Interviewer: How does a small helical protein grip a surface that mixes exposed hydrophobic side chains, loop backbone and acidic groups? That is the problem at this site on YoeB, a putative mRNA interferase from Pseudomonadota.

The target sequence is: MSRDVLFTAAAWGDYTYWQGQDKKTLKRINALIEAARRDPFQGIGKPEPLVGNLSGYWSRRIDDTHRLVYAADDNELTVIACRGHYQ

The starting minibinder, of 74 residues, is: SFGEQAADVLARIKNAPLTVETVRAFRKHTQRRLKALLASGDESKEAKQKIILWDVMLVAFEEKEKALEAEEAQ

A model of the two together, with the target as the first chain:
Amino acid sequence: MSRDVLFTAAAWGDYTYWQGQDKKTLKRINALIEAARRDPFQGIGKPEPLVGNLSGYWSRRIDDTHRLVYAADDNELTVIACRGHYQ
Amino acid sequence: SFGEQAADVLARIKNAPLTVETVRAFRKHTQRRLKALLASGDESKEAKQKIILWDVMLVAFEEKEKALEAEEAQ
Repeated sequence: MSRDVLFTAAAWGDYTYWQGQDKKTLKRINALIEAARRDPFQGIGKPEPLVGNLSGYWSRRIDDTHRLVYAADDNELTVIACRGHYQ
Repeated sequence: SFGEQAADVLARIKNAPLTVETVRAFRKHTQRRLKALLASGDESKEAKQKIILWDVMLVAFEEKEKALEAEEAQ
């Protein structure tokens, strides 16, 4: 079943930053979002729980510096952030 | 144990190098999920643990948001 993709205001700001700066990174982010939408817990980018499995937040690697941070339920994939790692 | 998991969550949130904008995103999303779970009436053990954990996370995000806002005001 396909999930809707939602961006928080912070994530949308990150996403539009990449639109203006780096098309290769944006293409990677799009691939990670599609993979997470279909299977939140497995796939590309080395998905890891961000604070144990019960928190519901996950991280995938965009590159050495940046992470895609998201949560999913049966209906939605919510992108929390897609720029920064420990920033 | 679950109690150790909750303490670990607090420490991770406190120490994470997040922007105030990202902390707000986590806070708002966590609040929405907690409200929905409470409204669902789910009384399973897993749901009860999520309620406790997400409430702990919400408090931690609120505190971190305040700290980051105070830092920006300096």

Designer: Its three helices have to match shape and polarity together. Every structure and binding effect here is a computer prediction, not a measurement. Each mutant is built on and compared with the reference, the best design so far, and its replacements carry forward only if it becomes the new reference.

Interviewer: What does p.Pro17Ser + p.Phe26Arg do to the binder?

Designer: Pro17, in a loop, grazes target Gln87, while Phe26 on helix 2 rests against target Tyr57, Val69 and Ile80. The mutant is predicted to bind far more weakly. No reliable bound structure emerges. Placing a charge in that hydrophobic patch is the likely cost, though the two replacements aren't separated.

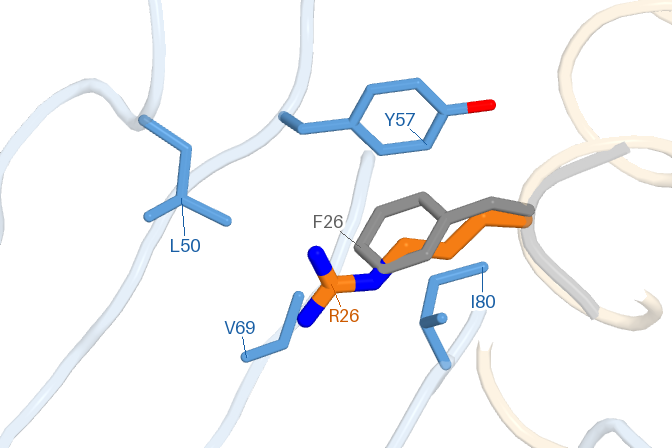
Binder p.Phe26Arg is overlaid on the reference pose near target Leu50, Tyr57, Val69 and Ile80, with the old side chain gray, the new one orange and target residues blue. Only one of the repeated predictions is pictured each time, with dashes for its possible hydrogen bonds; the text goes by what most predictions agree on, which may be fewer bonds.

Interviewer: And p.Ala36Lys?

Designer: Ala36, on helix 2, has no lasting contact with the target. Computed binding goes up, making this the reference. The longer, positive lysine reaches target Asp73, and their salt bridge probably explains the gain.

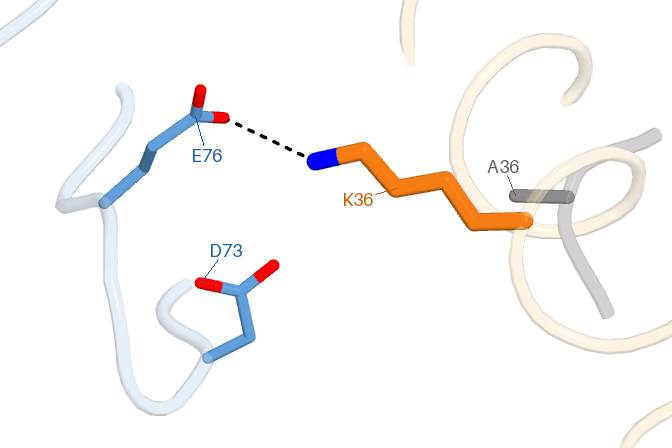
Binder p.Ala36Lys appears with target Asp73 and Glu76.

Interviewer: What about p.Phe2Val + p.Thr30Ile?

Designer: Phe2 on helix 1 leans on target Leu54, and Thr30 on helix 2 hydrogen-bonds to target Tyr57 through both backbone and side chain. The pair is predicted to weaken binding greatly. Val2 falls short of the target, Ile30 touches the tyrosine without hydrogen bonding, and the Lys36 salt bridge disappears. Either replacement could be responsible.

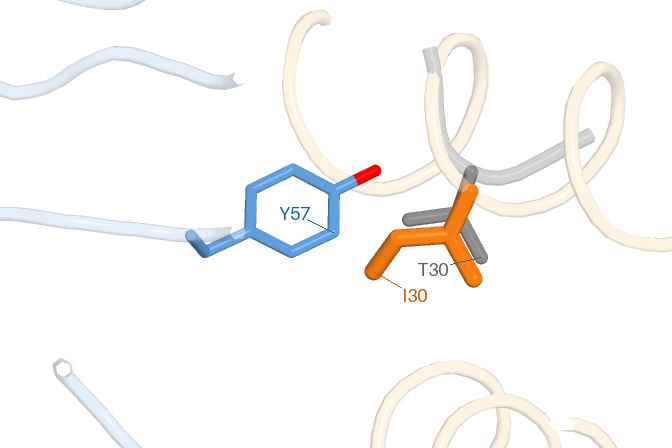
Binder p.Thr30Ile is shown beside target Tyr57.

Interviewer: How does p.Gln5Phe + p.Arg33Tyr + p.Met57His fare?

Designer: Gln5 brushes target Leu54. Arg33 hydrogen-bonds to the backbone of target Ser55 and lies against target Tyr57, and Met57 on helix 3 touches both. Computed binding goes down sharply. With no dependable model of the complex, I can only suspect that rings fit poorly where flexible chains sit in the reference.

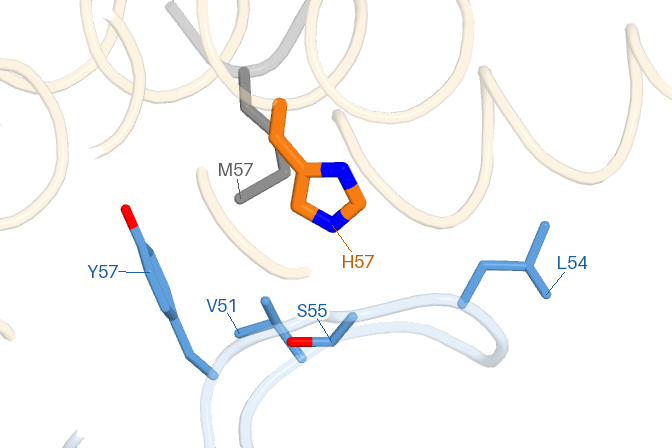
Binder p.Met57His appears with target Val51, Leu54, Ser55 and Tyr57.

Interviewer: What happens with p.Arg12Gln + p.Asp55Ser + p.Val56Leu?

Designer: Arg12 on helix 1 contacts target Val51, while binder Asp55 and Val56 on helix 3 have no stable partner across the interface. This mutant is predicted to bind more tightly and becomes the reference. Gln12 keeps the valine contact, the other two still make none, and binder Lys50 settles against target Leu54. These small changes don't clearly explain the gain.

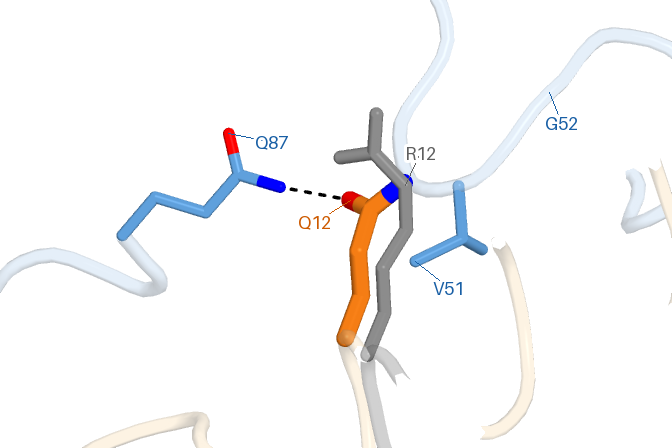
Binder p.Arg12Gln is shown with target Val51, Gly52 and Gln87.

Interviewer: And p.Ala16Val?

Designer: Ala16, in the binder's loop, sits against target Tyr86. The replacement is predicted to be harmless, with no real gain, so it isn't kept. Valine touches the same ring. Binder Ile13 takes over from Val9 against target Val51, suggesting that contacts are merely traded.

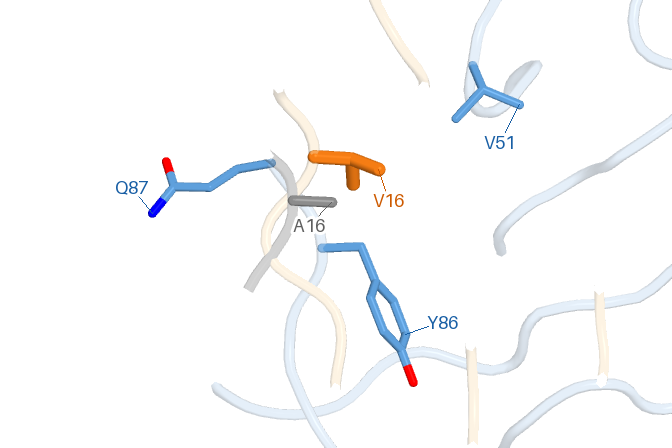
Binder p.Ala16Val appears with target Val51, Tyr86 and Gln87.

Interviewer: What does p.Thr30Trp do?

Designer: Thr30 still makes its hydrogen bonds to target Tyr57. On its own, this replacement is predicted to be very harmful. The binder has no convincing placement on the target, probably because a bulky indole cannot fit where a small hydroxyl-bearing side chain meets the tyrosine.

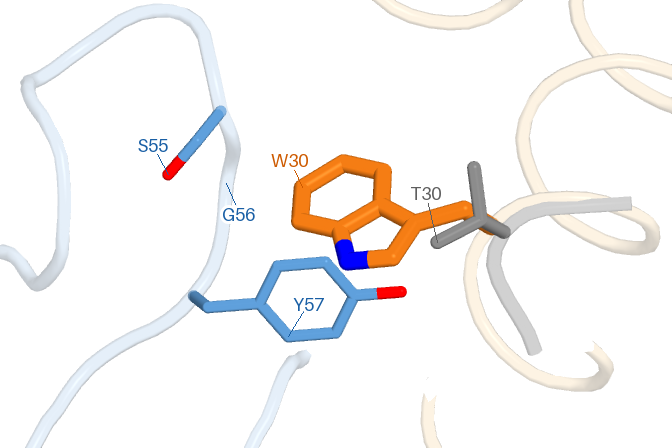
Binder p.Thr30Trp is overlaid on the reference pose near target Ser55, Gly56 and Tyr57.

Interviewer: How about p.Phe26Met + p.Arg33Lys + p.Ala60Lys?

Designer: Phe26 now touches target Tyr57, Val69, Ile80 and Tyr86. Arg33 holds target Ser55 and Tyr57, and Ala60 makes no regular contact. Computed binding is about unchanged, so the reference stays. Met26 lies against target Tyr57 and hydrogen-bonds to it through its own backbone. Lys33 only skims its partners, Lys60 finds none, and the Lys36 salt bridge is lost. Gains and losses may cancel.

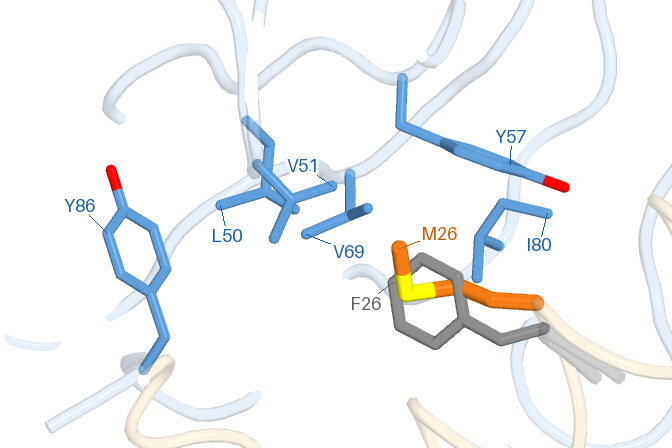
Binder p.Phe26Met appears with target Leu50, Val51, Tyr57, Val69, Ile80 and Tyr86.

Interviewer: And p.Pro17Asn + p.Phe26Met?

Designer: Pro17 lightly touches target His85 and Gln87, and Phe26 occupies the same hydrophobic patch. Together these replacements are predicted to strengthen binding, and both enter the reference. Met26 again makes its backbone hydrogen bond to target Tyr57, Asn17 stays peripheral, and binder Val9 moves onto target Gly52 and Ser55. Methionine may pay off when Arg33 is retained, but Asn17 could also contribute.

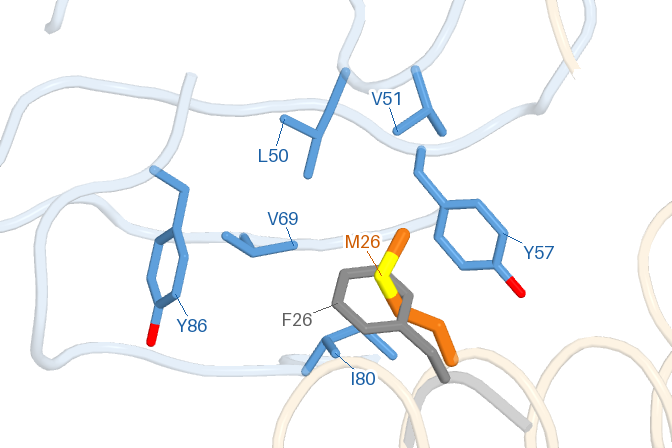
Binder p.Phe26Met is shown among target Leu50, Val51, Tyr57, Val69, Ile80 and Tyr86.

Interviewer: What comes of p.Ile13Tyr + p.His29Tyr + p.Thr30Met?

Designer: Ile13 contacts target Val51. His29 and Thr30 both hydrogen-bond to target Tyr57, and His29 also covers target Thr78 and Ile80. The mutant is predicted to bind much more weakly. All the new side chains touch the target, but positions 29 and 30 lose their hydrogen bonds and Arg33 lets go. Added bulk seems a poor substitute for those polar contacts.

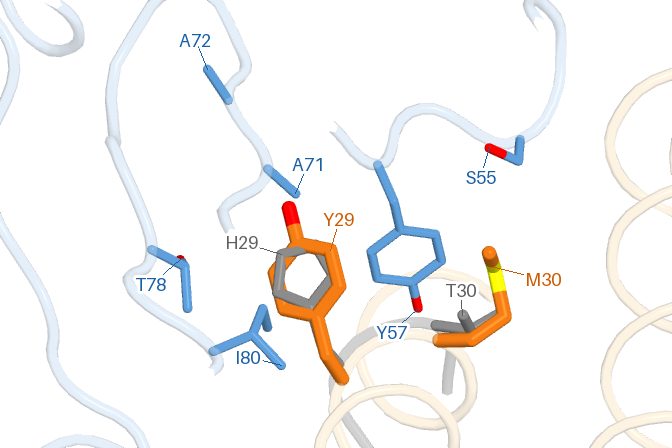
Binder p.His29Tyr + p.Thr30Met appears with target Ser55, Tyr57, Ala71, Ala72, Thr78 and Ile80.

Interviewer: And p.Ile13Thr + p.His29Val + p.Met57Thr?

Designer: Ile13 and His29 have those same partners, and binder Met57 rests on target Ser55 and Tyr57. Computed binding goes down steeply. Both threonines hardly reach the target, and Val29 touches target Tyr57 and Thr78 without a hydrogen bond. The shorter side chains probably leave the interface underfilled.

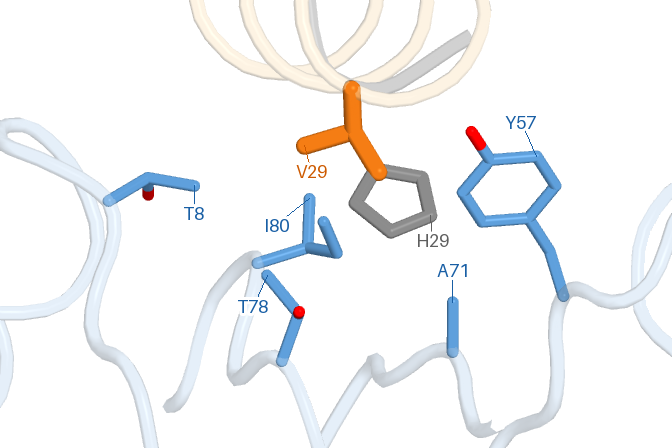
Binder p.His29Val is shown with target Thr8, Tyr57, Ala71, Thr78 and Ile80.

Interviewer: What about p.Asp8Glu + p.Arg33Tyr?

Designer: Binder Asp8 grazes target Gly52, while Arg33 engages target Tyr57 and the backbone of target Ser55. This pair is predicted to weaken binding. Glu8 has no firm contact, and Tyr33 lies against target Asp73 instead of arginine's partners. Leaving that loop plausibly costs more than loosening the hold on it, as lysine does.

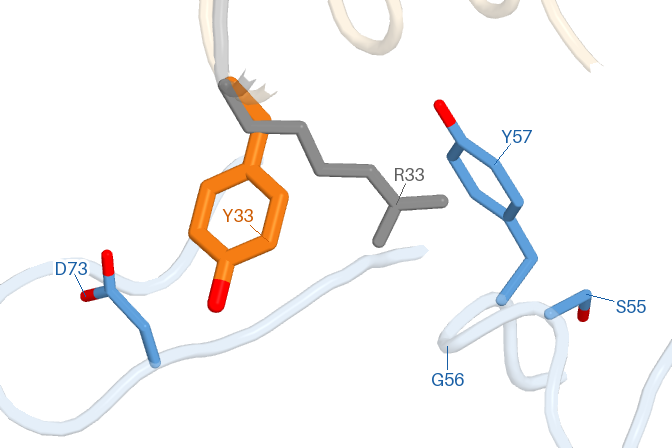
Binder p.Arg33Tyr appears with target Ser55, Gly56, Tyr57 and Asp73.

Interviewer: How does p.Gln12Phe + p.Arg32Lys compare?

Designer: Gln12 touches target Val51 and hydrogen-bonds to the backbone of target Gly52. Arg32 forms a salt bridge with target Glu76. The mutant is predicted to bind about as tightly as the reference, which stays. Lys32 preserves the bridge, and Phe12 spreads over target Leu50, Val51 and Tyr86, perhaps offsetting the lost hydrogen bond.

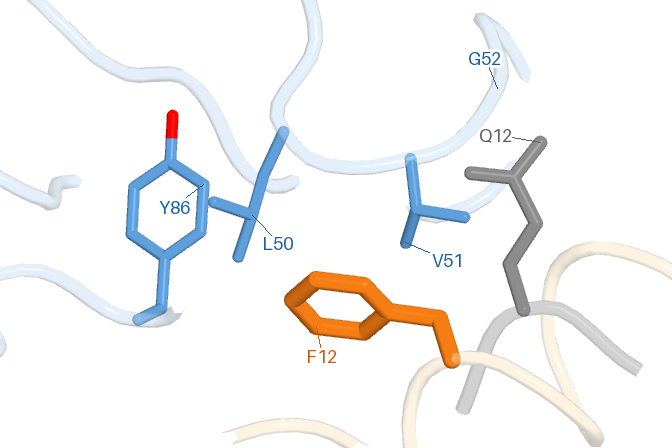
Binder p.Gln12Phe is shown with target Leu50, Val51, Gly52 and Tyr86.

Interviewer: And p.Phe2Tyr + p.Leu18Gln + p.Met26Val?

Designer: Phe2 meets target Leu54, loop residue Leu18 meets target Tyr86, and Met26 holds target Tyr57. The combination is predicted to be very harmful. Those partners stay in touch, but the binder shifts, losing the backbone hydrogen bond at position 26 and the Lys36 salt bridge. Short, branched valine may seat helix 2 differently, although its effect isn't isolated.

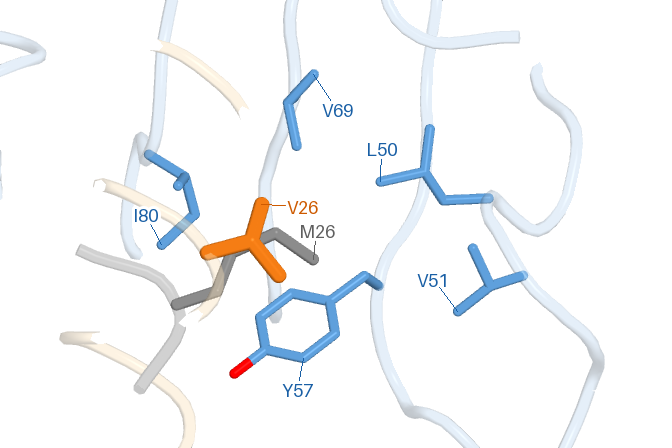
Binder p.Met26Val appears with target Leu50, Val51, Tyr57, Val69 and Ile80.

Interviewer: What does p.Ile13Thr + p.Thr22Asn + p.Phe61Ser do?

Designer: Ile13 touches target Val51, Thr22 on helix 2 hydrogen-bonds to target Tyr86, and Phe61 on helix 3 leans on target Tyr57. Computed binding goes down a long way. The binder moves, and Asn22 hydrogen-bonds to target Asp14 and the backbone of target Ile80. Thr13 and Ser61 make little or no contact, so the new bonds apparently cannot repay the lost hydrophobic packing.

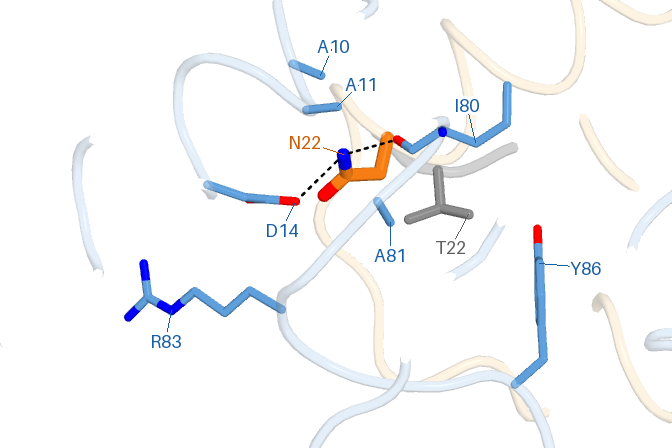
Binder p.Thr22Asn is shown with target residues including Asp14, Ile80, Ala81 and Tyr86.

Interviewer: How about p.Asn17Met + p.Leu18Val + p.Phe61Tyr?

Designer: Asn17 skims the target's C-terminal residues, Leu18 rests on target Tyr86, and Phe61 on target Tyr57. This mutant is predicted to bind far more weakly. Met17 gains contact with target Gln87, but Val18 scarcely reaches its partner, Tyr61 disengages, and Thr22 loses its hydrogen bond. A looser hold on both target tyrosines is the likely cause.

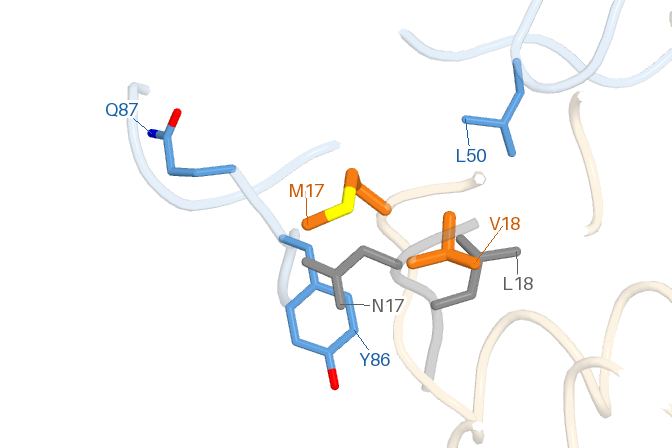
Binder p.Asn17Met + p.Leu18Val appears with target Leu50, Tyr86 and Gln87.

Interviewer: And p.Gln5Tyr + p.His29Asp?

Designer: Gln5 lies against target Leu54, and His29 spans target Tyr57, Thr78 and Ile80. These replacements are predicted to weaken binding severely. Tyr5 adds hydrogen bonds to the backbone of target Leu54 and Ser55, and Asp29 still bonds to target Tyr57, so contacts alone explain little. Partly burying a carboxylate may be costly, as may the loss of Arg33's bond to target Ser55.

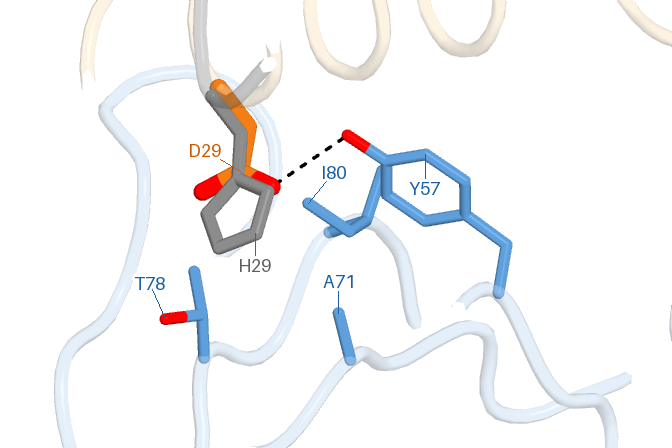
Binder p.His29Asp is shown with target Tyr57, Ala71, Thr78 and Ile80.

Interviewer: What happens with p.Asp8Gly + p.Arg32Glu + p.Leu53Phe?

Designer: Asp8 is just within reach of target Gly52, Arg32 pairs with target Glu76, and Leu53 on helix 3 touches target Leu54. Computed binding goes down heavily. Phe53 keeps the leucine contact, while Gly8 and Glu32 hold nothing. The reversed charge probably turns attraction into repulsion, and glycine may destabilize helix 1.

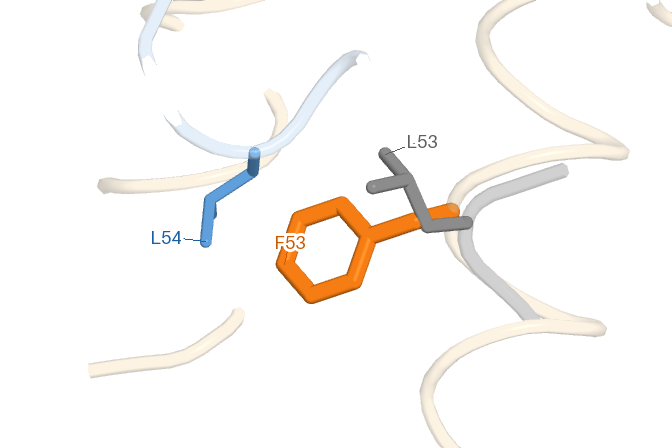
Binder p.Leu53Phe appears beside target Leu54.

Interviewer: And p.Phe2Leu + p.Ala25Thr + p.Arg32Lys?

Designer: Phe2 covers target Leu54, Ala25 on helix 2 sits against target Thr8, and Arg32 bridges to target Glu76. The set is predicted to be harmful. Thr25 adds contact with target Ile80, but Leu2 and Lys32 both lose their partners, which may outweigh it. Lysine keeps that bridge in an earlier mutant, so its reach seems to depend on context.

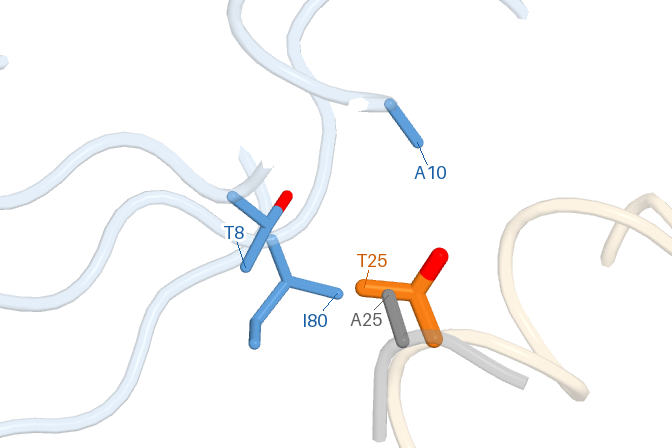
Binder p.Ala25Thr is shown with target Thr8, Ala10 and Ile80.

Interviewer: Which design comes out best overall?

Designer: The one carrying p.Arg12Gln + p.Pro17Asn + p.Phe26Met + p.Ala36Lys + p.Asp55Ser + p.Val56Leu. It is predicted to bind far more tightly than the start, and its interface is modelled with confidence.

Its sequence is: SFGEQAADVLAQIKNANLTVETVRAMRKHTQRRLKKLLASGDESKEAKQKIILWSLMLVAFEEKEKALEAEEAQ

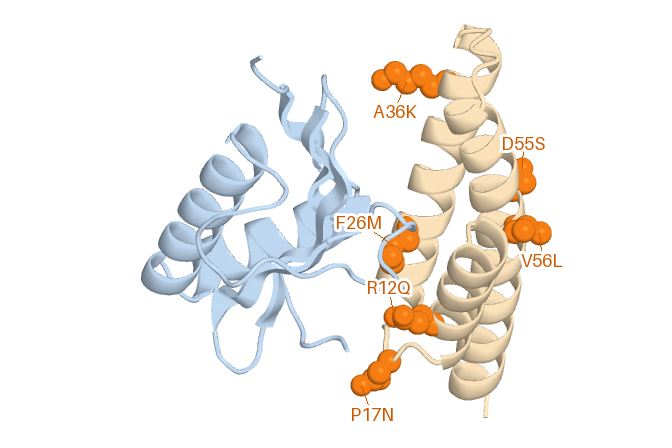
The whole final complex shows the target in pale blue and the binder in pale orange, with side chains that differ from the start as orange spheres.

Interviewer: So what does this target want from a binder?

Designer: The predictions favor a close fit around target Tyr57. Helix 2 supplies most of it, with a sizeable hydrophobic residue such as methionine at 26, histidine at 29, small polar threonine at 30, and arginine at 33 reaching the target's loop backbone. Binder Met57 and Phe61 complete the enclosure from helix 3.

They also favor positive side chains at binder positions 32 and 36, facing target Glu76 and Asp73. Around that center, binder Phe2, Val9, Ile13 and Leu53 give hydrophobic cover to the target loop from Val51 to Ser55, while binder Leu18 and Thr22 hold target Tyr86. Binder positions 12 and 16 appear more tolerant.

The modelled results argue against charge at 26 or 29, bulk at 30, an acid at 32, tyrosine at 33, and shrinking the hydrophobic side chains at the interface. The predicted benefit of Lys36 and cost of Trp30 are the clearest lessons, because each comes from a single replacement. Most of the others are inferred from combinations.